An arginine on a strand of SecB, the bacterial protein-export chaperone, offers a binder both a charged tip for hydrogen bonds and a long stem to rest against. The site around it includes isoleucines, an acidic loop residue and a helix. A nanobody is mutated here step by step, each variant being compared with the parent, the best design so far. All structures and changes in binding are computed predictions, not measurements.

The SecB sequence: MEKAVFSFCNYYFTKAKIEFLEQPENDYRVNFIPKGEFCKEDSMFKLNLGVIVSSHKDDLETNIIEIECYAEFKFSEKKNLCDIPDFFFPNSIAIIFPYIRAFISTLSLQANRCPIILPTMNLTSLQEELKNNTIEK

The starting nanobody: EVQLVESGGGLVQPGGSLRLSCTASGMGSGYNSMGWYRQAPGNQRELAATINGYGSAYYADSVKGRFTISRDKNTVYLQMNSLKPEDTAVYYCHLRIITPSFDYIDYWGQGTQVTVSS

The two are predicted to dock like this:
């Protein structure tokens, strides 16, 4: 059986803040804040993905959901940060995104609101930001 | 450091068009939005339009259908069509950076005058 280049080990949320507007809006804007930390001692990559859902009230942008998710990945071979293959960055994001989508949907449903559906991600832009905001520990 | 360079203002007759542009430098990496606010004499500064790095645009009701915001990396454009005298204002380029700690940092241009009169 072929050995995977990396394995998805764990994920968890550390921040969930909701502040829905009294008058619901249908037009939401979503922003993403990706960061990465690579520890070469144990070949572990920790992805941090922040997500902000905002709406406009009286032409002021107001955050209605703020979440922060971590995901942990382990590489099968010891690597330096520069040796991480390019396909890791979009694939790691794609692995955690369904959990983020489900979490946001759950938050809105539990507040008895219409579900907020995250848009299809532009992985090209998001993976580039993750690469640019990754440090080696 | 962040710098915003604006251009494109001027005098135009009602029904005319203008295109504003603003280029940001020194932003670094990070998720941000860019846009335009405007301030007429005697009024408070109000949002006209914003656009984020994913192409999601927002327009104030007063400009919907007449203004189009677009963005190419660090440069934001505001195409203003069917201009009315009430669009007369100083237009300020605005950049909002979202930090990794979910804090906002706002930067403002010097402003460019748009005057719509016969």
């Amino acid at each position: 059986m072929e050995k995977a280049v990396f394995s998805f080990c764990n994920y968890y949320f550390t921040k969930a803040k909701i502040e829905f507007l009294e008058q619901p809006e249908n037009d939401y804007r979503v922003n993403f804040i990706p960061k990465g930390e690579f520890c070469k001692e144990d070949s572990m990559f920790k992805l941090n993905l922040g997500v902000i859902v905002s709406s406009h009230k009286d032409d002021l942008e107001t955050n209605i959901i703020e979440i922060e998710c971590y995901a942990e990945f382990k590489f099968s071979e010891k690597k330096n940060l520069c040796d991480i293959p390019d396909f890791f960055f979009p694939n790691s994001i794609a692995i955690i995104f369904p959990y983020i989508r489900a979490f946001i949907s759950t938050l809105s449903l539990q507040a008895n609101r219409c579900p907020i559906i995250l848009p299809t991600m532009n992985l090209t832009s998001l993976q580039e930001e993750l690469k640019n905001n990754t440090i080696e520990k | 450091e962040v710098q915003l360079v604006e251009s494109g203002g001027g005098l135009v007759q009602p029904g005319g068009s203008l295109r504003l542009s603003c280029t940001a430098s020194g932003m670094g990496s990070g998720y941000n939005s860019m846009g335009w606010y405007r301030q007429a004499p005697g009024n408070q500064r109000e949002l006209a339009a914003t656009i984020n790095g994913y192409g999601s645009a927002y327009y104030a009701d007063s400009v919907k259908g007449r203004f189009t915001i677009s963005r190419d990396k660090n440069t934001v454009y505001l195409q203003m069509n069917s201009l009315k005298p009430e669009d007369t204002a100083v237009y300020y380029c605005h950049l909002r950076i979202i930090t990794p700690s979910f804090d906002y940092i706002d930067y403002w241009g010097q402003g460019t005058q748009v005057t719509v009169s016969s």

Numbering runs sequentially along each chain, without an antibody scheme. Initially, the binder's CDR1 reaches the helix at target Glu129 and Asn133, CDR2 gathers around target Arg29, and CDR3 lays Ile98 and Phe102 against target Ile33 and Ile52.

The first step combines G30R and Y54T. The backbone of binder Gly30 hydrogen-bonds to target Glu129, while Tyr54 rests against target Phe32 and Ser125. The variant ranks lower and cannot be placed reliably. Threonine probably cannot cover what the ring covered, though either mutation could be responsible.

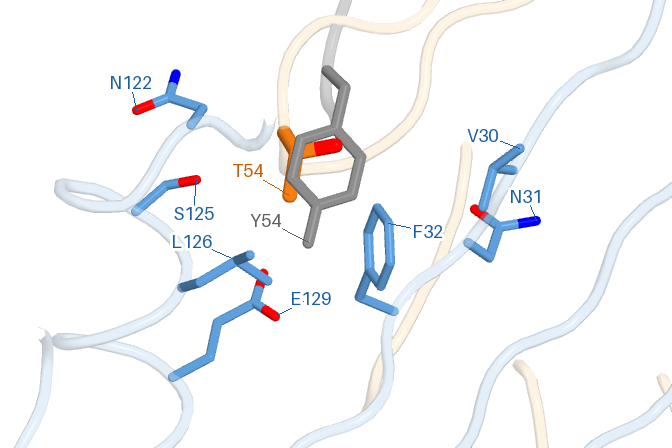
Y54T, with the old side chain gray, the new one orange and target residues, including Phe32 and Ser125, blue. These views use one predicted model apiece and draw its polar contacts as dashes; only those that persist from model to model count as bonds in the text.

I51Y changes a CDR2 residue that only grazes target Arg29. Predicted binding is far weaker, and no dependable pose emerges. So marginal a contact does not explain the loss; the ring may crowd the nanobody's own interior.

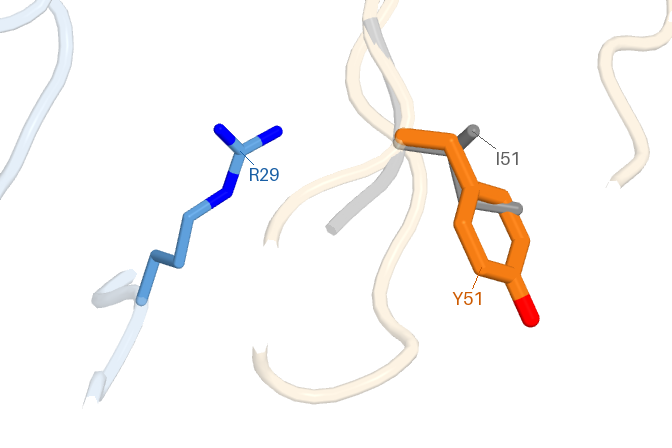
I51Y, overlaid on the parent's pose, near target Arg29.

In CDR1, Y31I replaces a ring that leans on target Pro34. The result is a much poorer predicted binder, with an uncertain placement. A branched hydrocarbon may neither reproduce that contact nor satisfy the polar groups nearby.

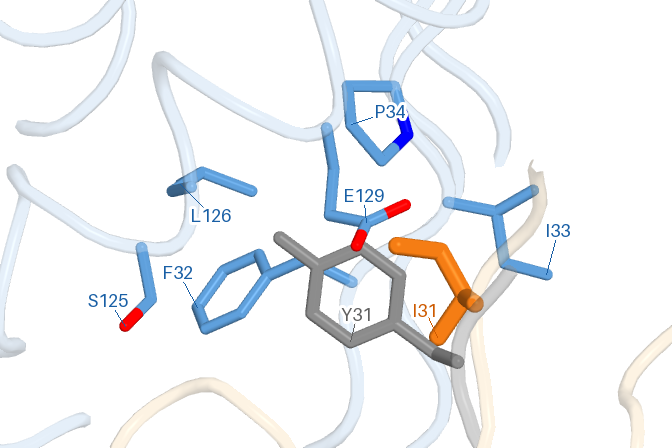
Y31I beside target Phe32, Pro34 and Glu129.

The next step pairs Y58L with Y104F. Binder Tyr58 lies against target His56 and Asp59 and hydrogen-bonds to the latter; binder Tyr104 touches and hydrogen-bonds to target Asn63. The modelled interface deteriorates sharply, leaving no trustworthy pose. Neither replacement has a hydroxyl, so lost hydrogen bonds are a plausible cause.

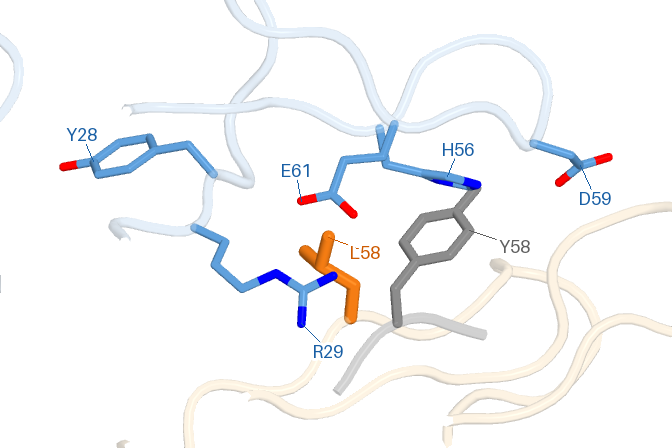
Y58L with target His56, Asp59 and Glu61.

Y104F is then combined with S56N. Binder Ser56 sits against target Arg29 and bonds to it through its backbone, while Tyr104 engages target Asn63. This variant ranks far lower and has no convincing placement. Suspicion falls on the recurring Y104F, but it is not isolated.

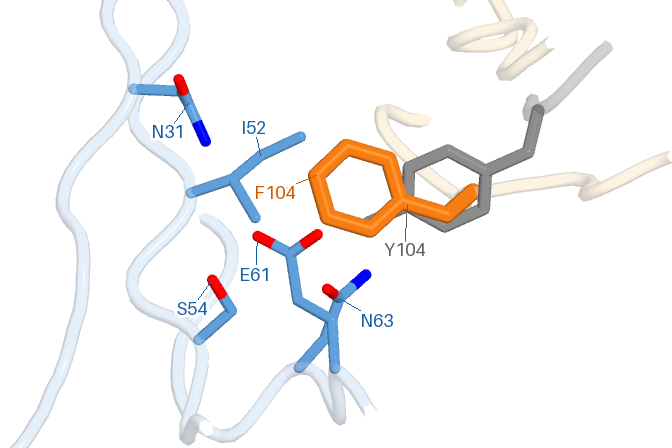
Y104F near target Ile52, Glu61 and Asn63.

S29I and S56E alter binder serines that hydrogen-bond to target Asn133 and Arg29, respectively. Predicted binding is much weaker, and the pose is unresolved. Isoleucine forfeits a polar group, and glutamate, despite the nearby arginine, may lack the geometry for a useful ion pair.

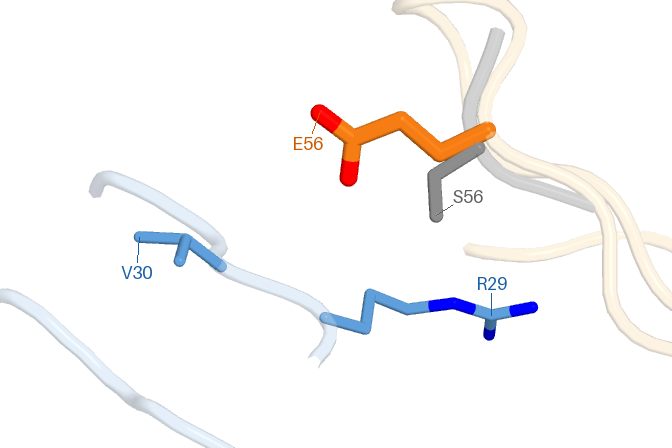
S56E, superimposed on the parent's pose, with target Arg29 and Val30.

Y31N exchanges the binder ring on target Pro34 for a small amide. The modelled interface improves, and this variant becomes the parent. Binder Asn31 nestles against the target's own Asn31, hydrogen-bonds to the backbone of target Phe32, and uses its backbone to bond to target Glu129. The contrast with isoleucine suggests that this stretch of strand prefers a polar partner.

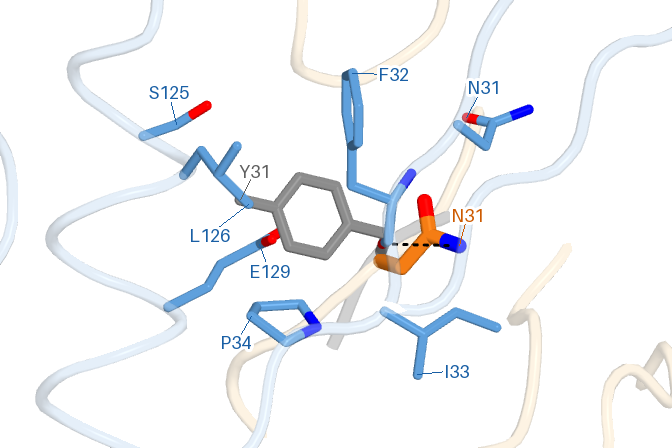
Y31N among target Asn31, Phe32, Pro34 and Glu129.

T50N and N52H come together in CDR2. In the new parent, the backbone of Thr50 bonds to target Arg29, while Asn52 touches that arginine and hydrogen-bonds to target Asn31 and the Val30 backbone. The pair ranks far lower, without a reliable pose. Larger side chains may disrupt this closely spaced network.

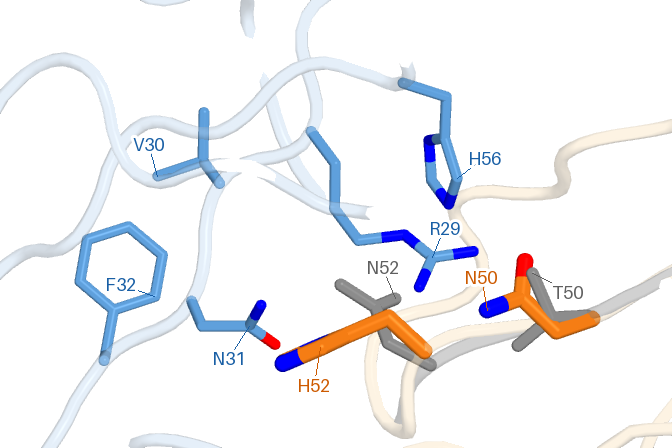
T50N and N52H, laid onto the parent's pose, with target Arg29, Val30 and Asn31.

S29D and Y104K introduce charges where binder Ser29 now just brushes target Asn132 and Asn133, and Tyr104 bonds to target Asn63. The variant is a poorer predicted binder. Yet Asp29 touches and hydrogen-bonds to target Asn132, and Lys104 keeps a bond to target Asn63. Losing the ring's packing may outweigh the gain.

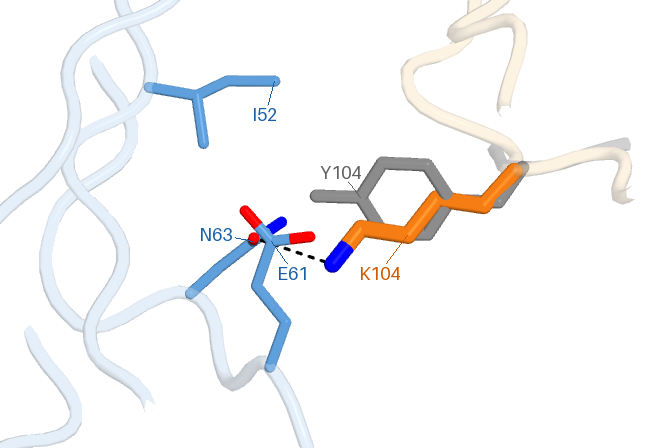
Y104K beside target Ile52, Glu61 and Asn63.

I51N puts an amide in place of the binder isoleucine that skims target Arg29. Predicted binding is far weaker, and the model settles on no clear arrangement. This position usually faces into a nanobody's fold, where a polar group could unsettle CDR2.

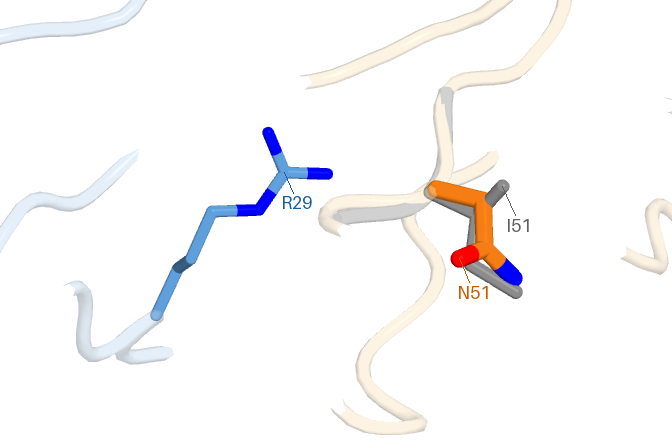
I51N, overlaid on the parent's pose, beside target Arg29.

S29H and S56Q change binder Ser29, at the fringe of target Asn132 and Asn133, and Ser56, whose backbone bonds to target Arg29. This is a far better predicted binder, and both mutations are carried forward. His29 rests on target Asn132. Gln56 keeps the backbone bond, lies along target Arg29 and hydrogen-bonds to the backbone of target Val30. These gains apparently outweigh what is lost: binder Thr50's bond to the arginine, Asn52's packing against it, and Tyr54's bond to the target's Phe32 backbone. The credit cannot be divided between the mutations.

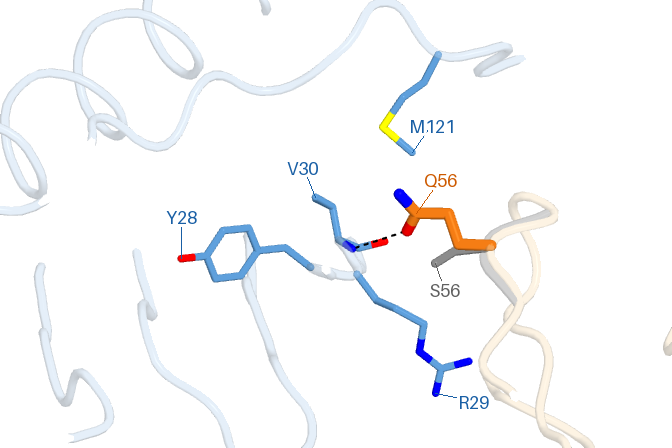
S56Q with target Tyr28, Arg29, Val30 and Met121.

Y54R replaces a binder ring now set among target Asn31, Phe32, Met121 and Leu126 and hydrogen-bonded to target Glu129. The modelled interface deteriorates greatly. Arg54 retains only the Phe32 contact, forming no salt bridge with the glutamate. Binder Gln56 loses its bond to target Arg29, Tyr58 releases target Asp59, and binder Glu46 comes close to that like-charged aspartate. The ring seems to steady the whole of CDR2 against the target.

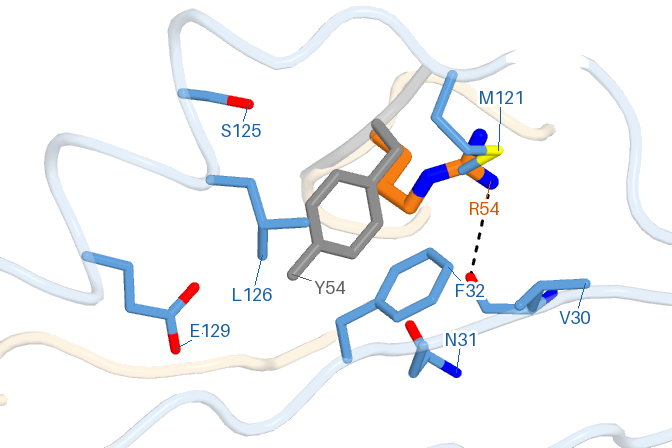
Y54R amid target Phe32, Met121, Leu126 and Glu129.

Q56W and R96H alter the binder glutamine on target Arg29 and Val30, and a CDR3 arginine salt-bridged to target Glu61. The variant ranks much lower, with no credible pose. Tryptophan may be too bulky for the strand, and the shorter, mostly neutral histidine is unlikely to preserve the bridge.

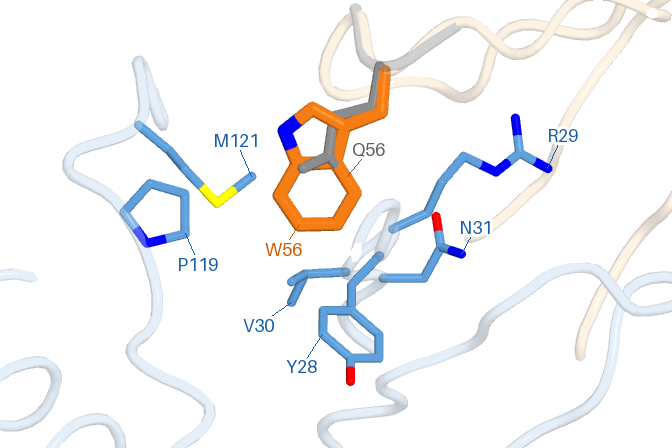
Q56W, placed on the parent's pose, near target Arg29, Val30 and Met121.

G30Y and S33N enlarge CDR1 residues in faint contact, Gly30 with target Glu129 and Ser33 with target Arg29 and Asn31. Predicted binding is essentially unchanged, so the parent stays. Tyr30 finds no lasting partner. Binder Asn33 bonds to target Asn31 and Thr50 to target Arg29, but Arg96 loses its salt bridge, perhaps cancelling the benefit.

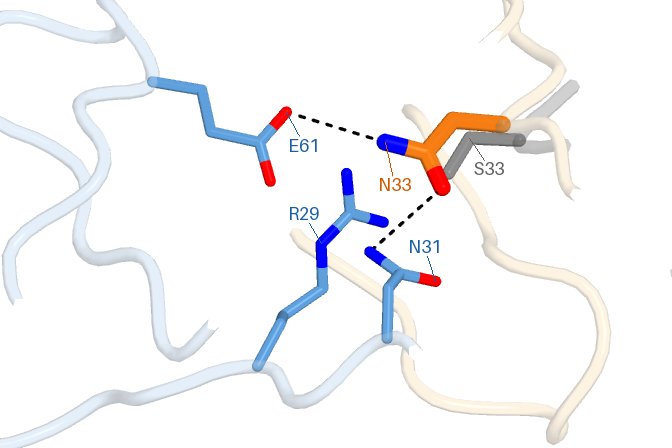
S33N with target Arg29, Asn31 and Glu61.

I51L swaps the binder isoleucine at the edge of target Arg29 for its isomer. It ranks about level with the parent and is not kept. Leucine makes the same glancing contact. Set beside tyrosine and asparagine, it suggests a structural need for a medium-sized aliphatic side chain.

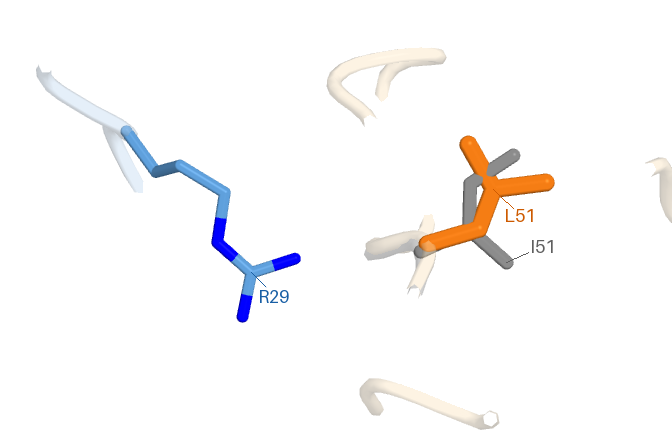
I51L next to target Arg29.

G53T and Y104R change binder Gly53, whose backbone bonds to target Ser125, and Tyr104, the partner of target Asn63. Predicted binding is weaker. Arg104 bonds to Asn63 and adds packing and a salt bridge with target Glu61, but Thr53 holds no stable contact, and Tyr54 slips off target Leu126. Disturbing the CDR2 turn may cost more than the ion pair returns.

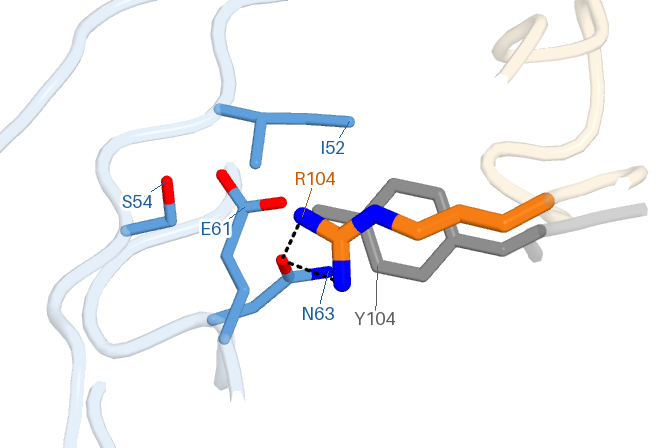
Y104R near target Ile52, Ser54, Glu61 and Asn63.

The best design carries S29H, Y31N and S56Q, and ranks far higher than the start.

Its sequence: EVQLVESGGGLVQPGGSLRLSCTASGMGHGNNSMGWYRQAPGNQRELAATINGYGQAYYADSVKGRFTISRDKNTVYLQMNSLKPEDTAVYYCHLRIITPSFDYIDYWGQGTQVTVSS

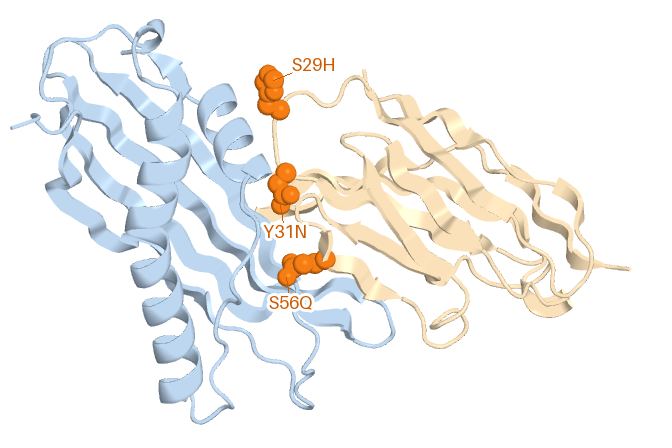
The final complex, with SecB pale blue, the nanobody pale orange and the side chains changed by S29H, Y31N and S56Q as orange spheres.

Against SecB, the predictions favor neutral amides along the target strand from Arg29 to Phe32: asparagine at binder positions 31 and 52, and glutamine at 56, whose benefit is seen together with histidine at 29. They favor tyrosines that both pack and hydrogen-bond, at 54 between strand and helix, at 58 by target Asp59 and at 104 by target Asn63. Binder Ile98 and Phe102 cover the target's isoleucines, although neither is varied, and Arg96 pairs with target Glu61. Position 51 suits isoleucine or leucine, and 53 is probably best left as glycine. The changes to avoid are isoleucine at 31, a ring or amide at 51, and giving up the tyrosine at 54, 58 or 104, even for a charge that looks complementary.